# Fitting a nanobody to the helices of a MerR-type domain

The surface this nanobody covered was a patch of hydrophobic side chains on neighbouring helices, with glutamates along one edge and loops around the rim. It belonged to an HTH merR-type domain-containing protein from unclassified Chloroflexota.

The target sequence: MAANYRKRDSLPARMLTVSEVAEVLHVHPNTVRAWSRSGLLKAYRVGYRQDRRFKLQDINEFLISKQM

The starting nanobody: QVQLQESGGGLVQPGGSLRLSCAASGLTVRRRGMGWFRQAPGKEREFVAMILLRIDLTDYADSVKGRFTISRDNGKNTVYLQMDSLKPEDTAVYYCAALSKPVFFSREEEDYASWGQGTQVTVSS

Folding the sequences together gives this model.
Amino acid sequence: MAANYRKRDSLPARMLTVSEVAEVLHVHPNTVRAWSRSGLLKAYRVGYRQDRRFKLQDINEFLISKQM
Amino acid sequence: QVQLQESGGGLVQPGGSLRLSCAASGLTVRRRGMGWFRQAPGKEREFVAMILLRIDLTDYADSVKGRFTISRDNGKNTVYLQMDSLKPEDTAVYYCAALSKPVFFSREEEDYASWGQGTQVTVSS
Repeated sequence: MAANYRKRDSLPARMLTVSEVAEVLHVHPNTVRAWSRSGLLKAYRVGYRQDRRFKLQDINEFLISKQM
Repeated sequence: QVQLQESGGGLVQPGGSLRLSCAASGLTVRRRGMGWFRQAPGKEREFVAMILLRIDLTDYADSVKGRFTISRDNGKNTVYLQMDSLKPEDTAVYYCAALSKPVFFSREEEDYASWGQGTQVTVSS
């Protein structure tokens, strides 16, 4: 399947929680949640509780687009 | 602004170990990743490992996975690279580096703005 193309993806598969993103970016967790609700930072909902998770690549792209 | 100083390089036999240190001074880089690159004679500088200090997120080049461990000092702006099971192909100048805005995590050399002067590691019998 073409989808199994080896990615140049060297980033860890580990996703970050809201609190981890908040810590890395030095913002309140509610700010991260607001970014997720507005679509500025894509969140993945996981498990029964639908906890938010964030990919490292998406966070990098968000920072690039916002802090340029 | 940010100054990086490597130490701990030297000559070691194959199978041996070394621990490199990188002390950061000046403005804090704790919110950005720090990492190690290396350059062997006649080769391009390559990514070795990096750590994002505030949440202990780490990443390694495939060639060093399982043999090298990146870590940080609690309470200091010092990053370490523990190098075990060293091989002749690990011979290189090792550079400590710190990421620049806007990214917080990267393997790409061009995303690192602050660099140390390098420390020589030689693995030879």

All structures and outcomes here were computed, with binding judged from the predicted interface rather than measured. Residues are numbered sequentially along each chain, not by an antibody scheme. Each variant was made from, and compared with, the best design so far, called the working design.

## CDR3 and CDR2 across the helices

The binder was first altered by Pro102Phe and Val103Asn, and its predicted grip loosened. In the CDR3 loop, Pro102 had rested against target Leu63 and Ile64, and Val103 against target Asn60 and Ile64. The variant could not be placed reliably, and neither edit could be blamed alone.

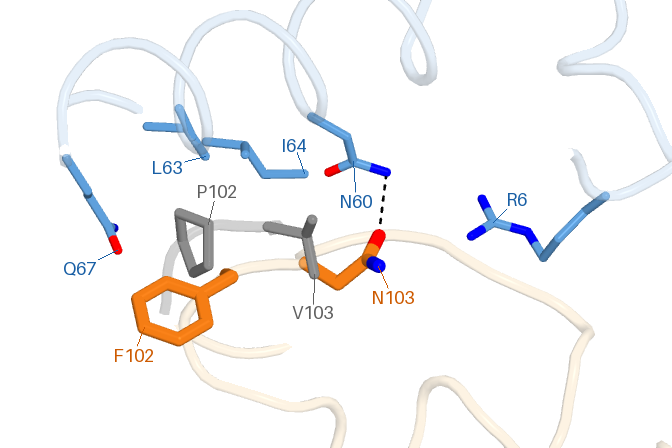
Pro102Phe and Val103Asn near target Asn60, Leu63 and Ile64, with old side chains in gray, new ones in orange and target residues in blue. In every panel, a dashed line is a polar contact in that particular model; the text counts only contacts that most of the models share.

According to the prediction, the Pro102Gly variant bound far worse than the working design. No dependable pose emerged. Glycine may have cost the loop both its stiffness and its hydrophobic contact with target Leu63 and Ile64.

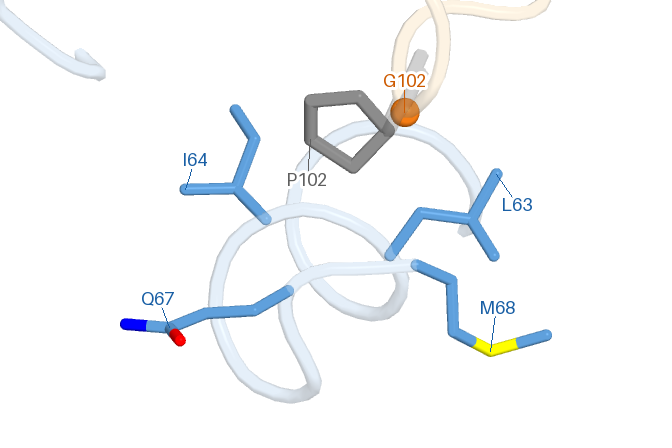
Pro102Gly beside target Leu63, Ile64, Gln67 and Met68.

Arg54Ser, in CDR2, was roughly neutral for computed binding. Serine still touched target Glu23 but gave up arginine's salt bridge to it, while binder Asp111 gained one with target Arg8. The original bridge seemed dispensable, or at least replaceable.

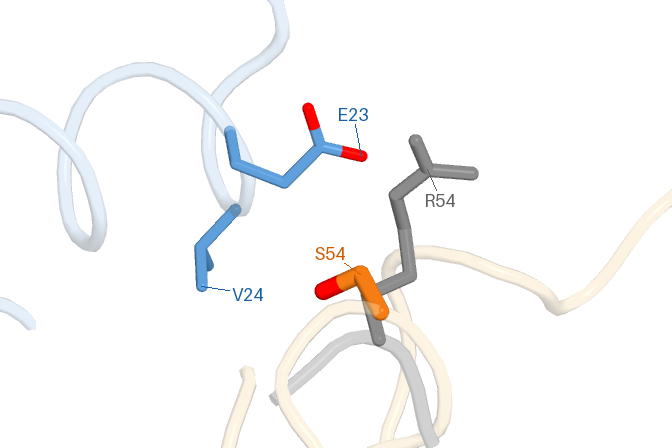
Arg54Ser beside target Glu23 and Val24.

Carrying Phe105Gln, the binder fell far short of the working design in predicted binding. This CDR3 ring had lain against target Leu11, Pro12 and Leu56, while its backbone hydrogen-bonded to target Asn60. The new pose was uncertain, but a polar amide probably suited those nonpolar neighbours poorly.

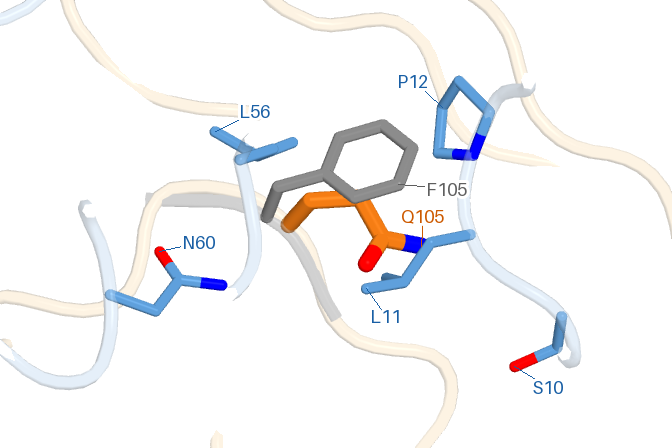
Phe105Gln among target Leu11, Pro12, Leu56 and Asn60.

## The loop rim and the patch around target Glu23

For Arg31Asn with Phe105Tyr, the computed binding verdict was about steady. In CDR1, Asn31 lost arginine's hydrogen bond and packing with target His26. Binder Tyr105 kept target Leu11 and the backbone bond to Asn60, but left Pro12 and Leu56, and binder Phe104 stopped packing against target Asn60. New contacts may have compensated: binder Val29 met target His26, and binder Arg32 met target Val24 and Leu25.

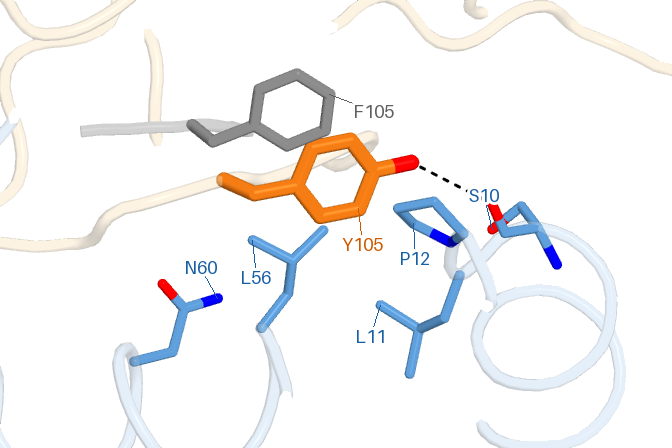
Phe105Tyr among target Leu11, Pro12, Leu56 and Asn60.

The edit Ile55Trp greatly loosened the binder's modelled grip. In CDR2, Ile55 had nestled among target Leu16, Glu20, Glu23 and Val24. Tryptophan was plausibly too bulky for that space, though there was no trustworthy pose to confirm it.

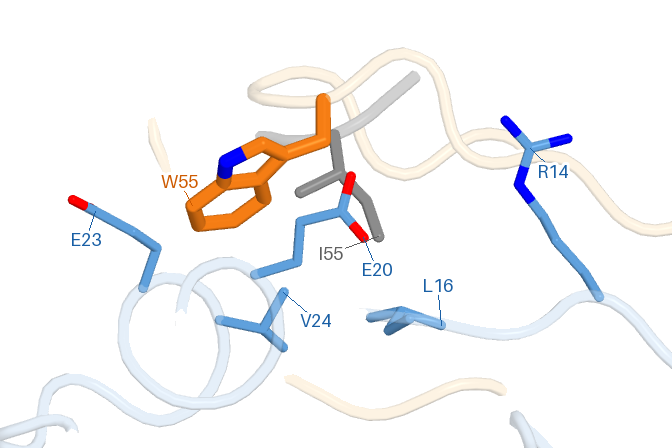
Ile55Trp against target Leu16, Glu20, Glu23 and Val24.

The Arg107Ser variant was predicted to bind much like the working design. The CDR3 arginine had packed against target Ser10 and hydrogen-bonded to its side chain and backbone, whereas serine only grazed it. Such bonds at a rim may add little, because water competes for them.

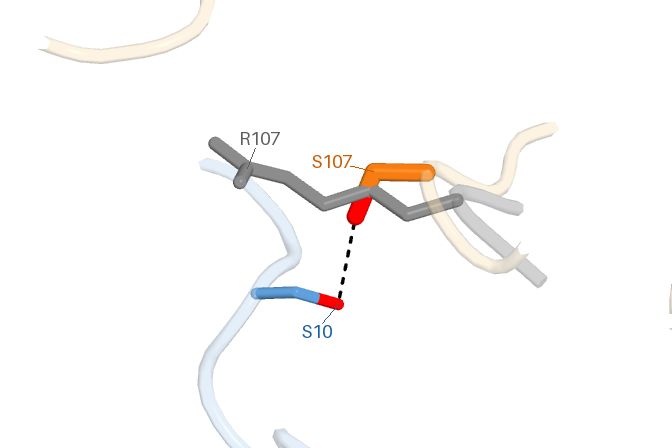
Arg107Ser beside target Ser10.

Arg54Trp was a loss for predicted binding. It removed the salt bridge to target Glu23 and left the binder's placement unresolved. Since serine had shed that bridge harmlessly, the large, mostly nonpolar ring was the likelier problem.

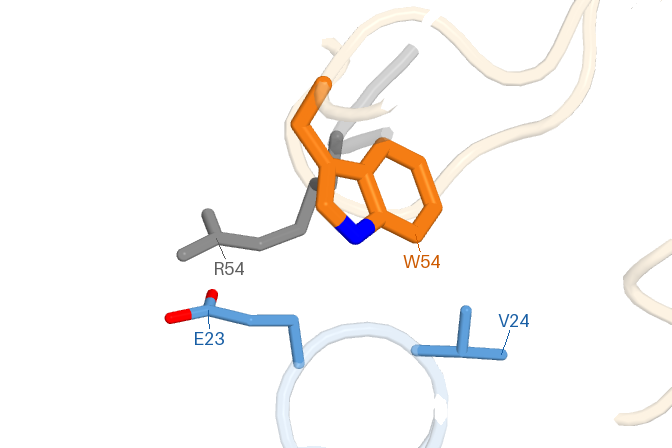
Arg54Trp beside target Glu23 and Val24.

With Arg54Lys, the binder roughly matched the working design in computed binding. Lysine, also long and positively charged, preserved both the packing and the salt bridge with target Glu23. The starting sequence remained the working design.

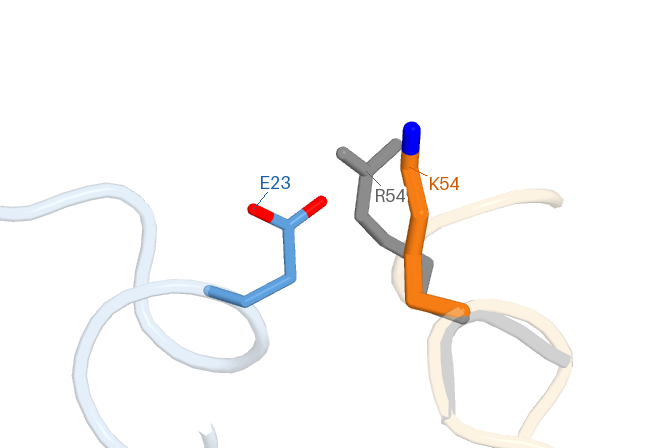
Arg54Lys beside target Glu23.

The predicted verdict on Arg31Ser was improved binding, and the edit was carried forward. Serine abandoned target His26 and found no lasting partner, but the pose shifted. Binder Arg32 gained a hydrogen bond to the backbone of target Met68, and binder Pro102 reached target Gln67. The benefit was probably indirect, and losing the His26 contact had brought no such gain in the earlier double variant containing Asn31.

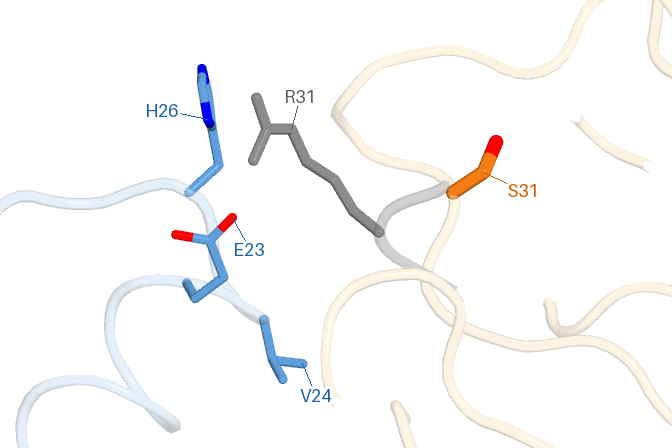
Arg31Ser near target Glu23, Val24 and His26.

## CDR2 against target Glu23 and Val24

Altered by Ile55Leu, the binder held the target less tightly in the model. Leucine retained target Glu20, Glu23 and Val24 but missed Leu16. Farther away, binder Lys101 parted from target Met68, and binder Pro102 from target Leu63. The two side chains are isomers, so the position of the branch appeared to matter.

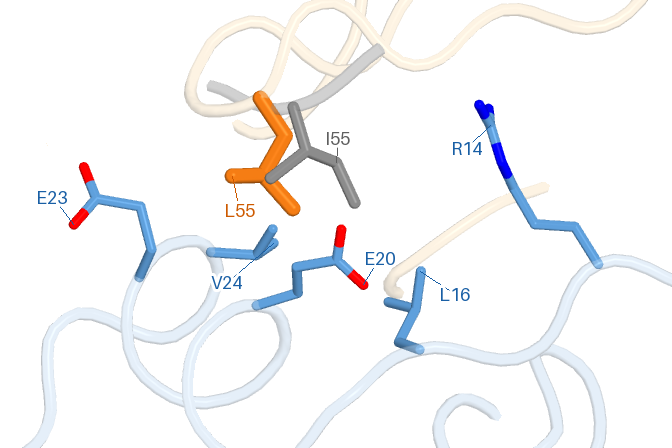
Ile55Leu against target Leu16, Glu20, Glu23 and Val24.

The prediction had the Arg54Leu variant binding far worse than the working design. In the shifted pose, Arg54 had lain against target Glu23 and Val24 and hydrogen-bonded to their backbones, which a leucine side chain cannot do. No reliable pose resulted. Alongside serine, lysine and tryptophan, this suggested that the position favored polarity over any particular length.

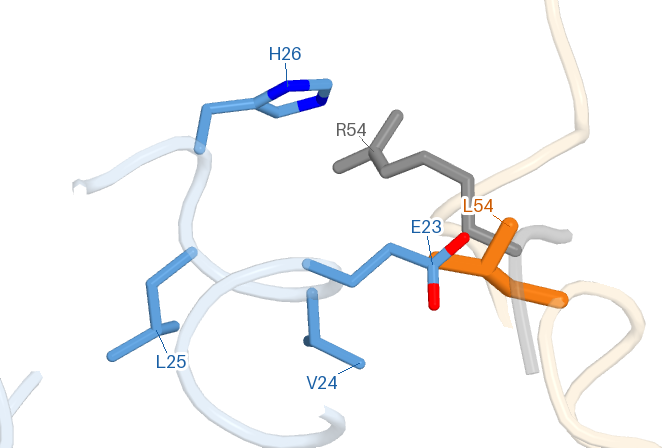
Arg54Leu near target Glu23, Val24, Leu25 and His26.

## From the target's N-terminal loop to its C-terminal helix

Arg107Met came out as a loss for computed binding. Methionine kept contact with target Ser10 but lost the packing against target Arg8. It also removed a close pairing of positive charges, and serine had been tolerated here earlier, so the contacts did not readily explain the result.

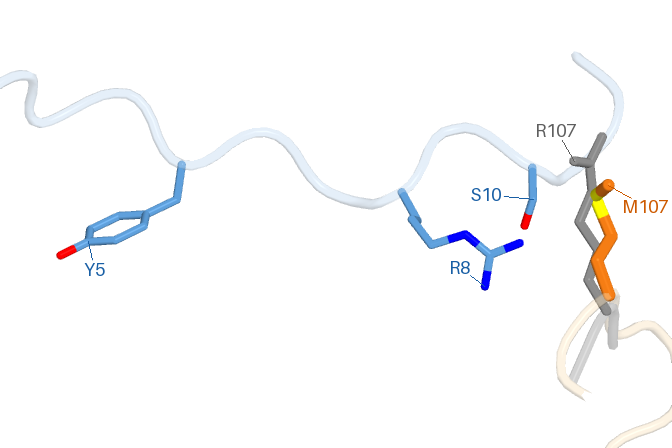
Arg107Met near target Tyr5, Arg8 and Ser10.

The binder carrying Phe105Pro badly underperformed the working design in predicted binding, with no clear placement on the target. Phe105 had covered target Pro12 and Leu56 and made the backbone bond to Asn60. Proline lacks both an aromatic ring and a backbone NH, so it may have disrupted packing and hydrogen bonding together.

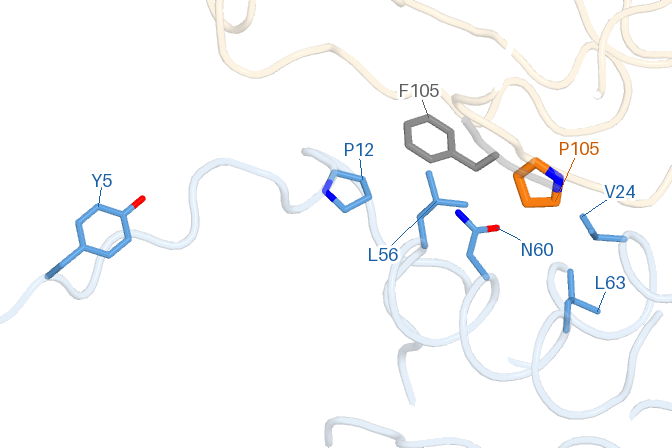
Phe105Pro near target Pro12, Leu56 and Asn60.

For Ile55Phe with Pro102Gly, the modelled verdict was much weaker binding. The edits disturbed both the CDR2 contact around target Leu16 and Val24 and the CDR3 contact with target Leu63, Ile64 and Gln67, leaving no credible pose. Pro102Gly had already been very costly alone, so phenylalanine's share was unknown.

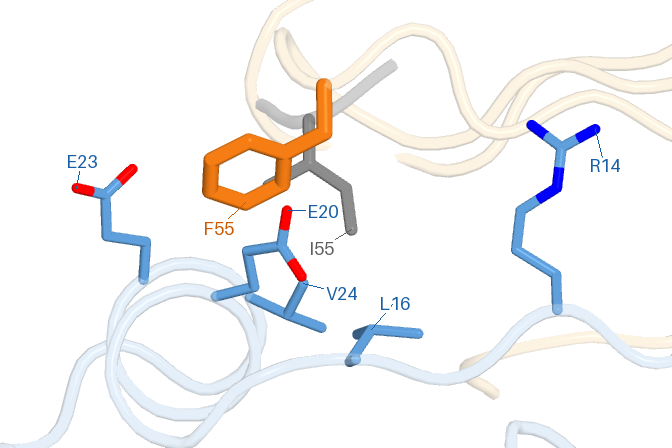
Ile55Phe against target Leu16, Glu20, Glu23 and Val24.

The binder was altered by Pro102Tyr and Phe104Val, and its predicted grip tightened. Both edits were kept. Tyr102 touched target Gln67 but no longer Leu63 or Ile64. Val104 retained target Val24, Ile59 and the backbone bond to Asn60, while giving up packing against Leu16, Leu56, Asn60 and Leu63.

Elsewhere, binder Leu52 gained target Val24, and binder Arg32 and Lys101 lost their contacts with target Met68. The smaller valine may have let the loops settle more comfortably, but the contacts did not explain the gain, and neither edit was tested alone.

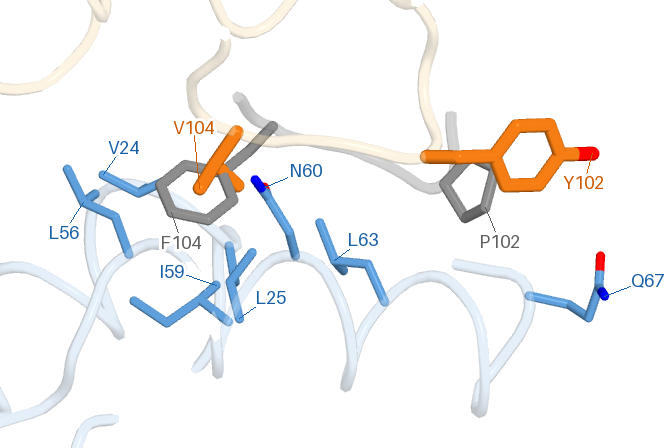
Phe104Val and Pro102Tyr near target Val24, Ile59, Asn60, Leu63 and Gln67.

According to the prediction, the Val103Leu variant bound better than the working design, and the edit was retained. Val103 had by then been touching only target Asn60. Leucine kept that contact and regained target Ile64, probably because its longer hydrophobic side chain spanned the gap.

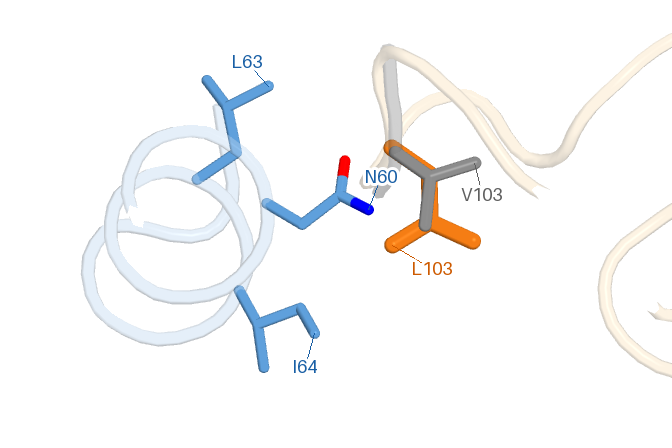
Val103Leu beside target Asn60, Leu63 and Ile64.

## The whole interface

The best design combined Arg31Ser, Pro102Tyr, Val103Leu and Phe104Val. It was predicted to bind far better than the starting nanobody, with moderate confidence in its modelled interface.

The final sequence: QVQLQESGGGLVQPGGSLRLSCAASGLTVRSRGMGWFRQAPGKEREFVAMILLRIDLTDYADSVKGRFTISRDNGKNTVYLQMDSLKPEDTAVYYCAALSKYLVFSREEEDYASWGQGTQVTVSS

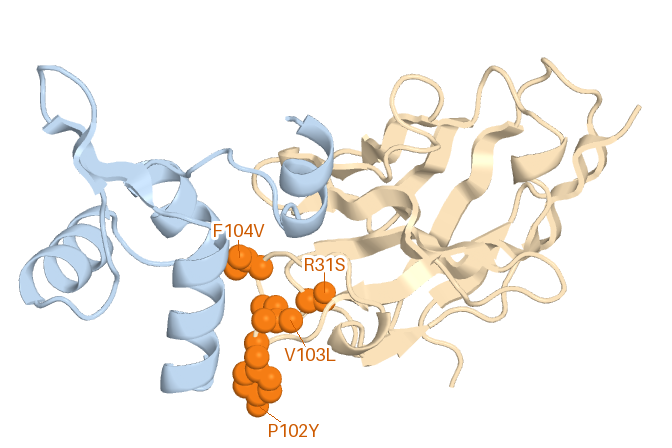
The final complex, with the target in pale blue, the binder in pale orange and side chains that differ from the start as orange spheres.

The predictions favored a closely fitted hydrophobic centre. In the binder's CDR2, that meant isoleucine at 55, against target Leu16 and Val24. In CDR3, it meant Tyr102 paired with Val104, leucine at 103 reaching target Ile64, and an aromatic ring at 105 beside target Leu11, Pro12 and Leu56. The backbones of binder residues 104 and 105 supplied hydrogen bonds to target Asn60.

At the binder's edge, they favored serine at 31 and a polar side chain at 54, where arginine, lysine or serine could face target Glu23. They argued against glycine at 102, glutamine or proline at 105, leucine or tryptophan at either 54 or 55, and methionine at 107.